Engineer: The target is a NIF system FeS cluster assembly NifU N-terminal domain-containing protein, or possibly one domain of it: MNDFAKLFEFEDLGQVLVMLDRGDDGPEVRLYFKPDGLGVCSVACSNFPGDEDEQWDHAEKGFATVDSQGVHSIVAKAMKVVPASLG

The starting binder is a nanobody: QVQLVESGGGLVQAGGSLRLSCAASGFSLSSFNVYWYRQAPGKEREWVAAIKSSDGSTRYADSVKGRFTISRDNAKNTVYLQMNSLKPEDTAVYYCNVRYKYGPSMTFSYWGQGTQVTVSA

Folding the sequences together gives this model.
């Protein structure tokens, strides 16, 4: 296996660590980040279609192609949806 | 400020009871699935119990069924784990984990800091 983790840094979001891993519901690409006023949070992309081999193929391709723009979009959306909708 | 804080841990003799609390501040737990996990020294973190936000349904690991009860009090923004008939093998740090699905494949997750439970023989 090549890399299992990629680190991105943003002026507005700080550091975001992206990991390819096995989650409770199968293979996942998980993004860890720390919003202001909150401890470390994460968002998982999971529940890929197919059998286990196909699910790993999806997760590996997603991890391999993740870039700064996609990471920012995912984390920024999470920071808007979760805290604001709960407040 | 957003916080998730476990409490209620302590030292108890085998056969005793404890009630753990997972209290949220700065956000509402009512929209979150809430999970209890535990981790004993030298072991991997293991799932214990869950309560769903959608219908309030509960699930338990086989090792705790009949002894532990997870419940939710939305007025107090708190989830509880009632632990009865405690055994030394229940000794662990207990963690609260909240999860919110905000897309077809996207799940937000946040962990509390944990509370120590020690069950003496």

Where does it sit?

Analyst: Its CDR3 loop lies along the target's strand from Cys41 to Cys45, beside a helix carrying Lys77 and Ala78. Binder residues 105, 107 and 109 make backbone hydrogen bonds with target Ser46, Ala44 and Ser42, while binder Tyr102, Met106, Phe108 and Tyr110 cover mostly nonpolar surface. Numbering is sequential along each chain, with no antibody scheme. All structures and binding effects here are computed, not measured.

Engineer: What does the binder substitution Ser109Asn do in CDR3?

Analyst: It is predicted to diminish binding. Ser109 pairs with target Ser42, whereas the variant cannot be placed reliably. Asparagine has the same backbone groups, so that bond doesn't explain the loss.

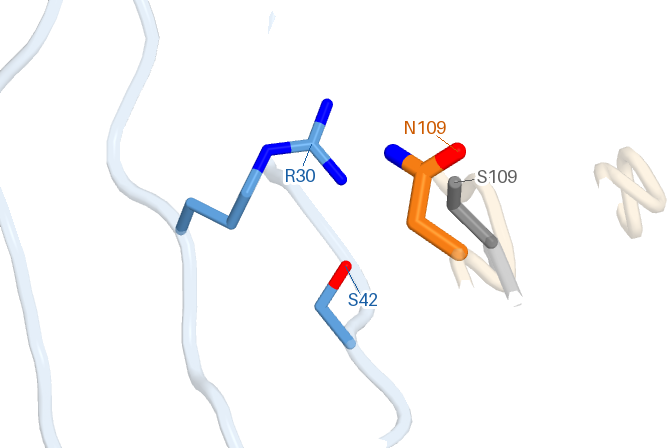
Ser109Asn near target Arg30 and Ser42, with the old side chain gray, the new one orange and target residues blue. Only one of the repeated predictions is pictured each time, with dashes for its possible hydrogen bonds; some don't hold up in repeat predictions, and the text doesn't count them.

Engineer: And Ser28Asn/Tyr102Phe/Ser109Lys/Tyr110Asn, spanning CDR1 and CDR3?

Analyst: That scores below the starting design, again with an uncertain pose. Originally Tyr102 rests on target Val43, Lys77, Ala78 and Val81, and Tyr110 covers Leu38 through Cys41. Asparagine offers much less surface than Tyr110, which may matter, but four simultaneous substitutions obscure the cause.

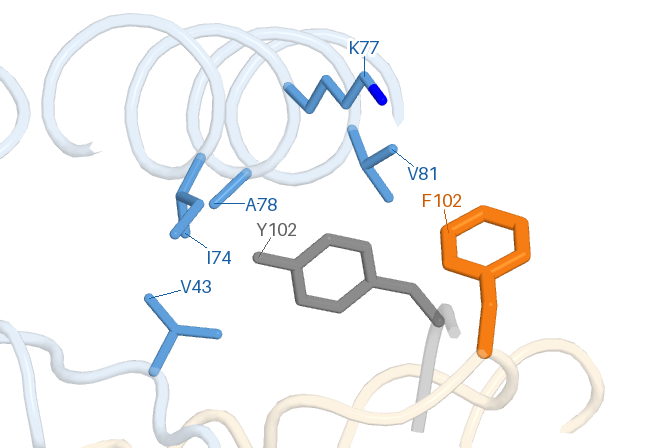
Tyr102Phe with target Val43, Lys77, Ala78 and Val81.

Engineer: How about Tyr100Arg/Thr107Tyr/Phe108Leu/Tyr110His, all in CDR3?

Analyst: Predicted binding diminishes, and no dependable pose emerges. In the starting design, Tyr100 touches target Val81, and Phe108 lies against Phe33, Cys41 and Val82. Replacing three aromatic side chains with smaller or more polar ones plausibly weakens the nonpolar packing.

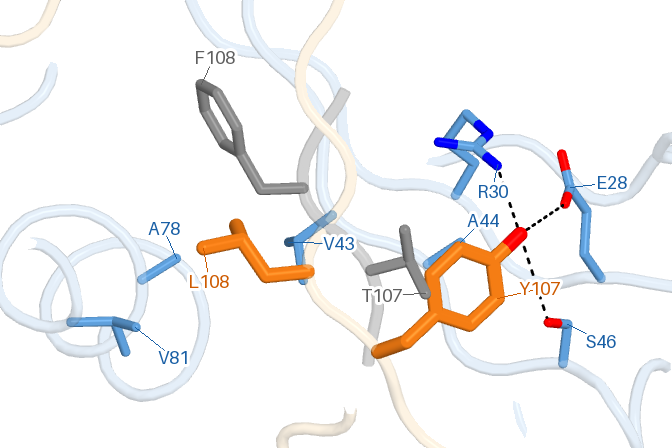
Phe108Leu and Thr107Tyr with target Arg30, Val43, Ala44 and Ala78.

Engineer: What happens with Arg99Ile in CDR3?

Analyst: It scores below the starting design. Arg99 forms a salt bridge with target Asp24, which uncharged isoleucine cannot make. The variant's placement is unclear, so I can only infer that the bridge helps anchor the starting pose.

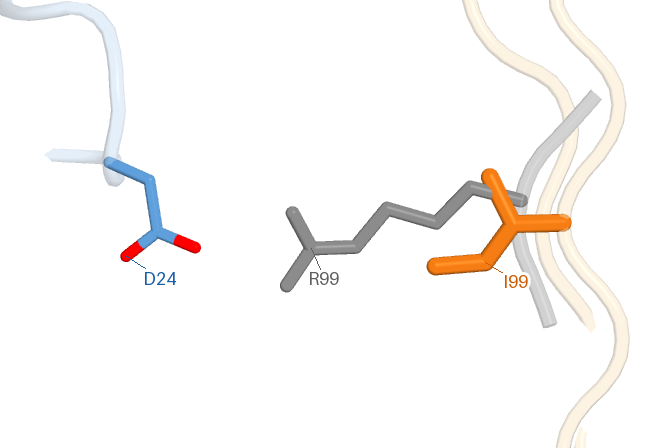
Arg99Ile beside target Asp24.

Engineer: And Thr107Arg alone?

Analyst: This too is predicted to diminish binding. Thr107 pairs through its backbone with target Ala44, but the arginine variant has no trustworthy pose. A long, positive side chain may fit poorly near target Arg30.

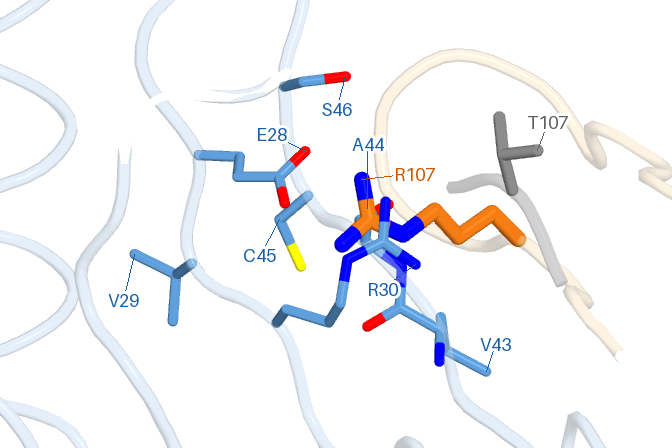
Thr107Arg laid onto the earlier design's pose, with target Arg30, Ala44 and Ser46.

Engineer: What about Tyr110Thr, at the end of CDR3?

Analyst: It is predicted to boost binding and becomes the current lead. Tyrosine covers target Leu38 through Cys41 and hydrogen-bonds to the Gly39 backbone. Threonine keeps the Cys41 contact and bonds to the Val40 backbone instead. Hydrogen bonds from binder Tyr37 to target Asp24, and from binder Ser105 to the target's Ser46 backbone, drop out. These contacts don't readily explain the gain.

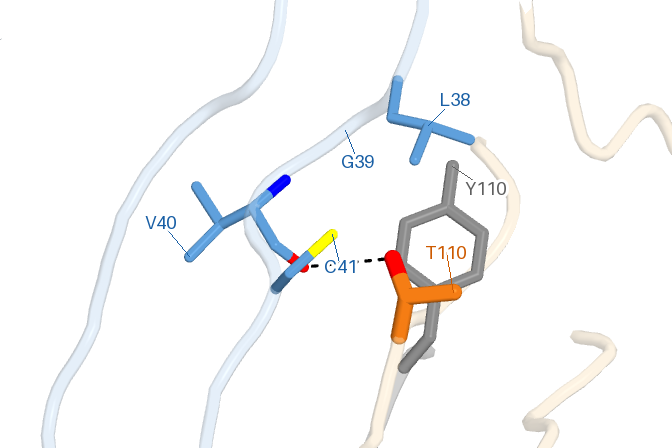
Tyr110Thr with target Leu38, Gly39, Val40 and Cys41.

Engineer: From there, what does Tyr102Glu/Phe108Tyr/Thr110Tyr do?

Analyst: It scores far above the current lead, and all three substitutions carry forward. The pose shifts. Glu102 trades nonpolar contacts for a salt bridge with target Lys77. Residue 108 moves from target Phe33, Cys41 and Val82 to Val43 and Ala78. The restored Tyr110 now lies against Phe33, Cys41, Ala78 and Val81, and hydrogen-bonds to the Ala78 backbone.

Binder Pro104, Trp111 and Gln113 also gain contacts with target Asn47, Gly39 and Gly37, respectively. The charge pair and rearranged rings probably work together, and none can take sole credit.

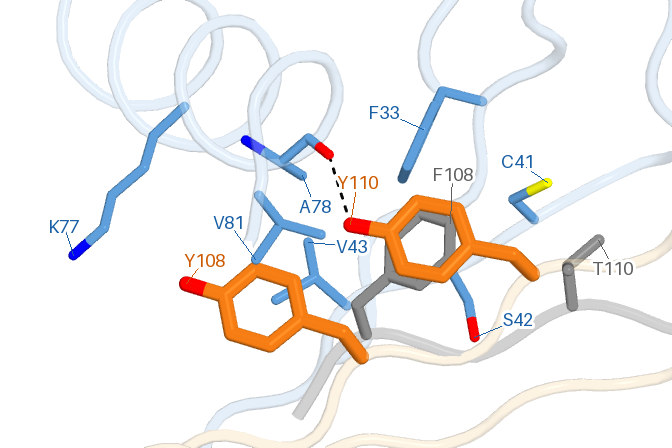
Phe108Tyr and Thr110Tyr with target Phe33, Cys41, Val43 and Ala78.

Engineer: How does Ser28Glu/Ser30Arg/Ser105Asp/Tyr108Phe compare?

Analyst: It falls far below the current lead in predicted binding. In CDR1, Glu28 loses serine's faint contact with target Val82, and residue 30 has no lasting contact either way. Asp105 still pairs with target Ser46, and Phe108 still meets Val43 and Ala78. The new charges or the missing hydroxyl at 108 could be responsible, but the contacts hardly account for so large a drop.

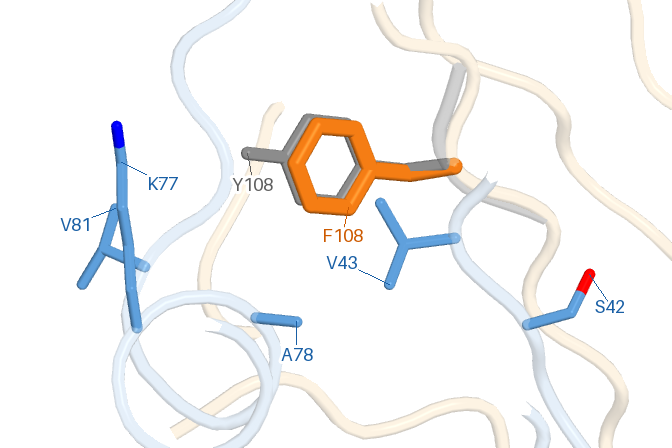
Tyr108Phe with target Val43, Lys77 and Ala78.

Engineer: What about Thr107Ser?

Analyst: It scores about level with the current lead, which stays. Both residues make the backbone bond to target Ala44, so threonine's extra methyl group appears dispensable.

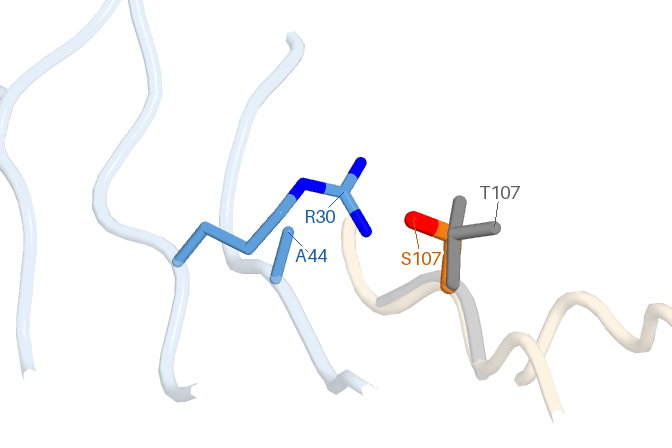
Thr107Ser with target Arg30 and Ala44.

Engineer: And Ser28Pro in CDR1?

Analyst: Predicted binding is essentially unchanged, and serine stays. It only grazes target Val82, and proline makes no consistent contact, suggesting that little depends on that touch.

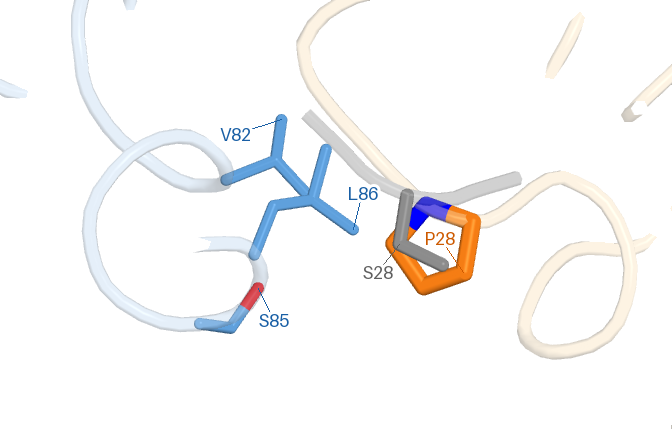
Ser28Pro near target Val82, Ser85 and Leu86.

Engineer: The next step is Ser28Leu/Ser30Phe/Thr107Val. How does it fare?

Analyst: It scores below the current lead. Neither greasy CDR1 side chain settles on the target, while Val107 keeps the backbone bond to target Ala44. Elsewhere, binder Lys101 loses its salt bridge with target Asp25. That may contribute, although it cannot be traced to one substitution.

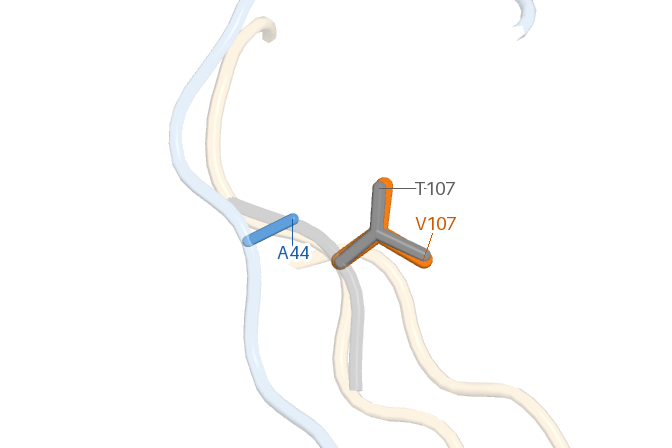
Thr107Val beside target Ala44.

Engineer: What about Ser30Asn/Tyr108Asn/Ser109Asn/Tyr110Phe?

Analyst: The set is predicted to diminish binding sharply. Asn108 only skims target Ser42, Val43 and Ala78. Phe110 retains Phe33, Cys41 and Ala78, but loses Val81 and the hydrogen bond to the Ala78 backbone, as expected without a hydroxyl. Asn109 keeps its backbone pairing, and Asn30 stays clear of the target. The two tyrosine replacements are the likeliest causes.

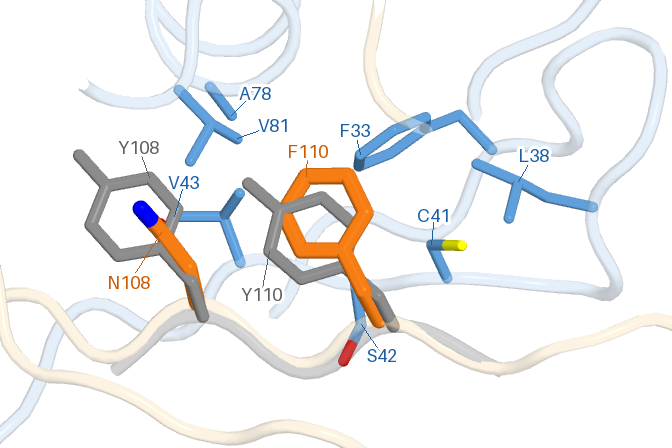
Tyr110Phe and Tyr108Asn with target Phe33, Cys41, Val43 and Ala78.

Engineer: And Phe27Leu/Tyr100Glu/Pro104Glu/Tyr108Asn?

Analyst: That scores far below the current lead, with no reliable placement. In the lead, Phe27 brushes target Val81 and Val82, Tyr100 leans on Val82, Pro104 has a backbone bond to Asn47, and Tyr108 covers Val43 and Ala78. Removing three aromatic rings and adding two negative charges probably suits this largely nonpolar surface poorly.

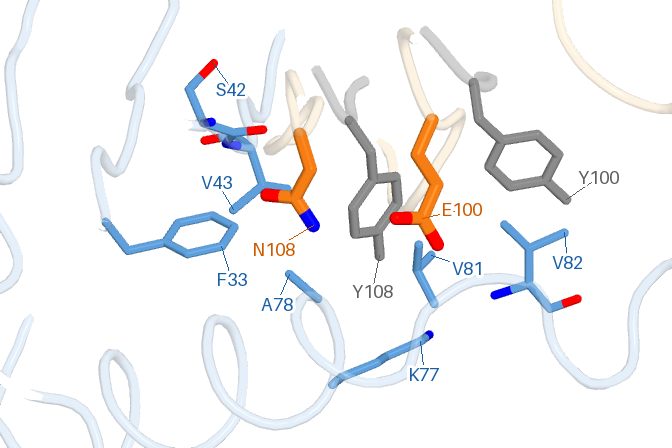
Tyr108Asn and Tyr100Glu laid onto the earlier design's pose, with target Val43, Ala78 and Val82.

Engineer: What does Ser28Thr/Met106Glu/Tyr108Leu do?

Analyst: It greatly diminishes predicted binding. Met106 sits against target Ala44 and Cys45, whereas charged Glu106 scarcely reaches Ala44. Leu108 keeps Val43 but exchanges Ala78 for Val81, and binder Tyr110 also loses its packing on Ala78. Thr28 just brushes target Pro83 and Ser85. I suspect poorer packing at 106 and 108, though their effects aren't separated.

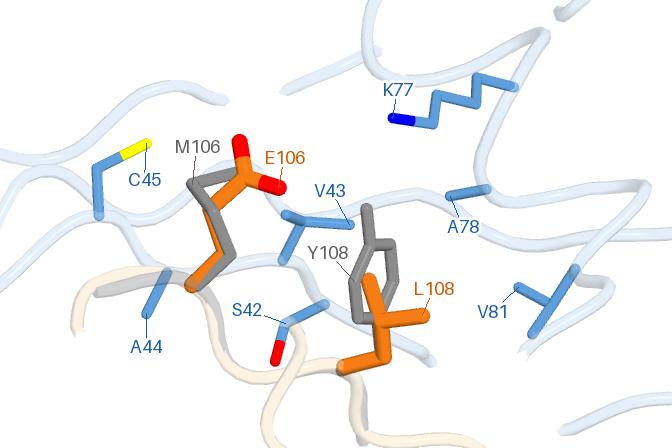
Tyr108Leu and Met106Glu with target Val43, Ala44, Cys45 and Ala78.

Engineer: How about Gly26Ser/Ser28Thr/Phe32Trp/Ser109Asp?

Analyst: This set is predicted to boost binding and becomes the current lead. In CDR1, Ser26 and Thr28 lightly touch target Ser85, and Trp32 rests on Val82 as phenylalanine does. Asp109 preserves the backbone pairing with target Ser42. Binder Val2 gains contact with target Pro35, while Tyr110 loses its packing on Ala78. The larger ring at 32 may help, as may a negative charge near target Arg30, although no salt bridge appears there.

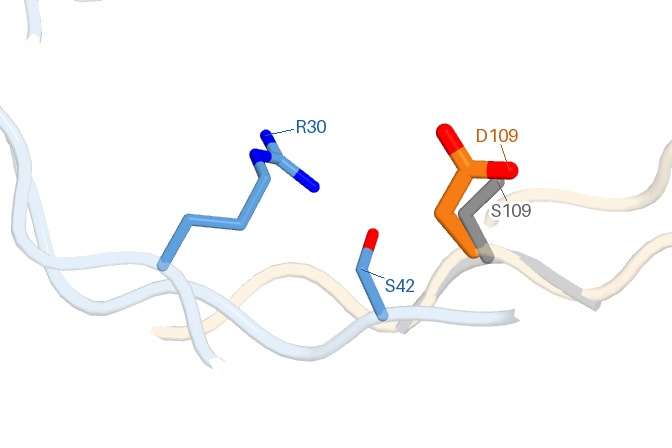
Ser109Asp with target Arg30 and Ser42.

Engineer: And Trp32Phe/Tyr108Phe/Asp109Ser?

Analyst: It scores below the current lead. Residue 32 moves from target Val82 to Pro83, and residue 108 keeps Val43 and Ala78 but loses Pro83. Ser109 still pairs with target Ser42. Binder Gly112 gains a backbone bond to target Gly39, while Met106 loses contact with Ala44. The result fits a preference for Trp32, Tyr108 or Asp109 without saying which matters.

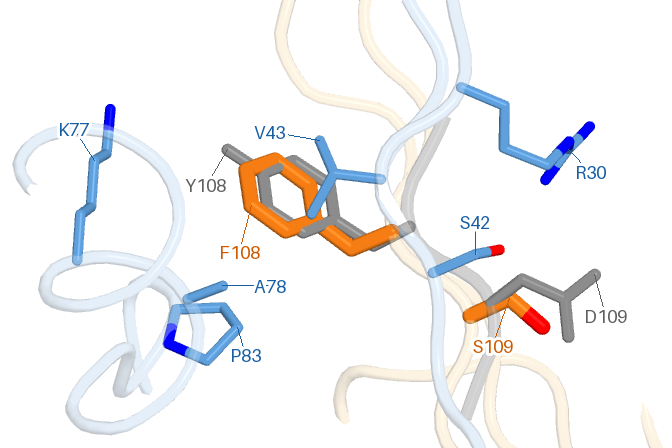
Tyr108Phe and Asp109Ser with target Arg30, Ser42, Val43 and Pro83.

Engineer: Which design comes out best overall?

Analyst: The one carrying Gly26Ser/Ser28Thr/Phe32Trp/Tyr102Glu/Phe108Tyr/Ser109Asp, with Tyr110 back as it began. It scores far above the starting design, and its interface is predicted with confidence.

Its sequence is: QVQLVESGGGLVQAGGSLRLSCAASSFTLSSWNVYWYRQAPGKEREWVAAIKSSDGSTRYADSVKGRFTISRDNAKNTVYLQMNSLKPEDTAVYYCNVRYKEGPSMTYDYWGQGTQVTVSA

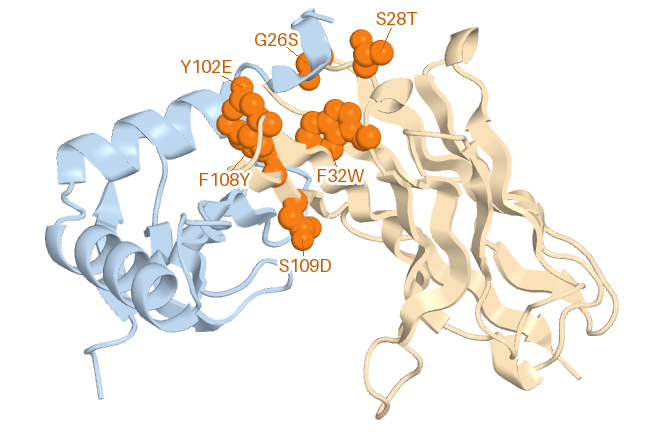
The final complex, with the target pale blue, the binder pale orange and side chains that differ from the start as orange spheres.

Engineer: So what does this target want from a binder?

Analyst: The predictions favor a CDR3 that pairs with the target's exposed strand, through backbone bonds from binder 105, 107, 109 and 111 to target Ser46, Ala44, Ser42 and Gly39. Along it, they favor nonpolar Met106 against target Ala44 and Cys45, Tyr108 against Val43, Ala78 and Pro83, and Tyr110 against Phe33, Leu38 and Cys41, with a hydrogen bond to the Ala78 backbone.

Around that core, binder Glu102 and Lys101 complement target Lys77 and Asp25, and aromatic binder residues 27, 32 and 100 cover target Val82 and Pro83. Position 107 accepts threonine or serine, and the best design has aspartate at 109.

In the starting pose, the predictions disfavor Ile99, Arg107 and Asn109. In the shifted pose, they disfavor sets that replace Tyr108, remove the hydroxyl at 110, put a charge at 100 or 106, or add greasy CDR1 side chains that miss the target. Those warnings come from combined substitutions, so each is less certain on its own.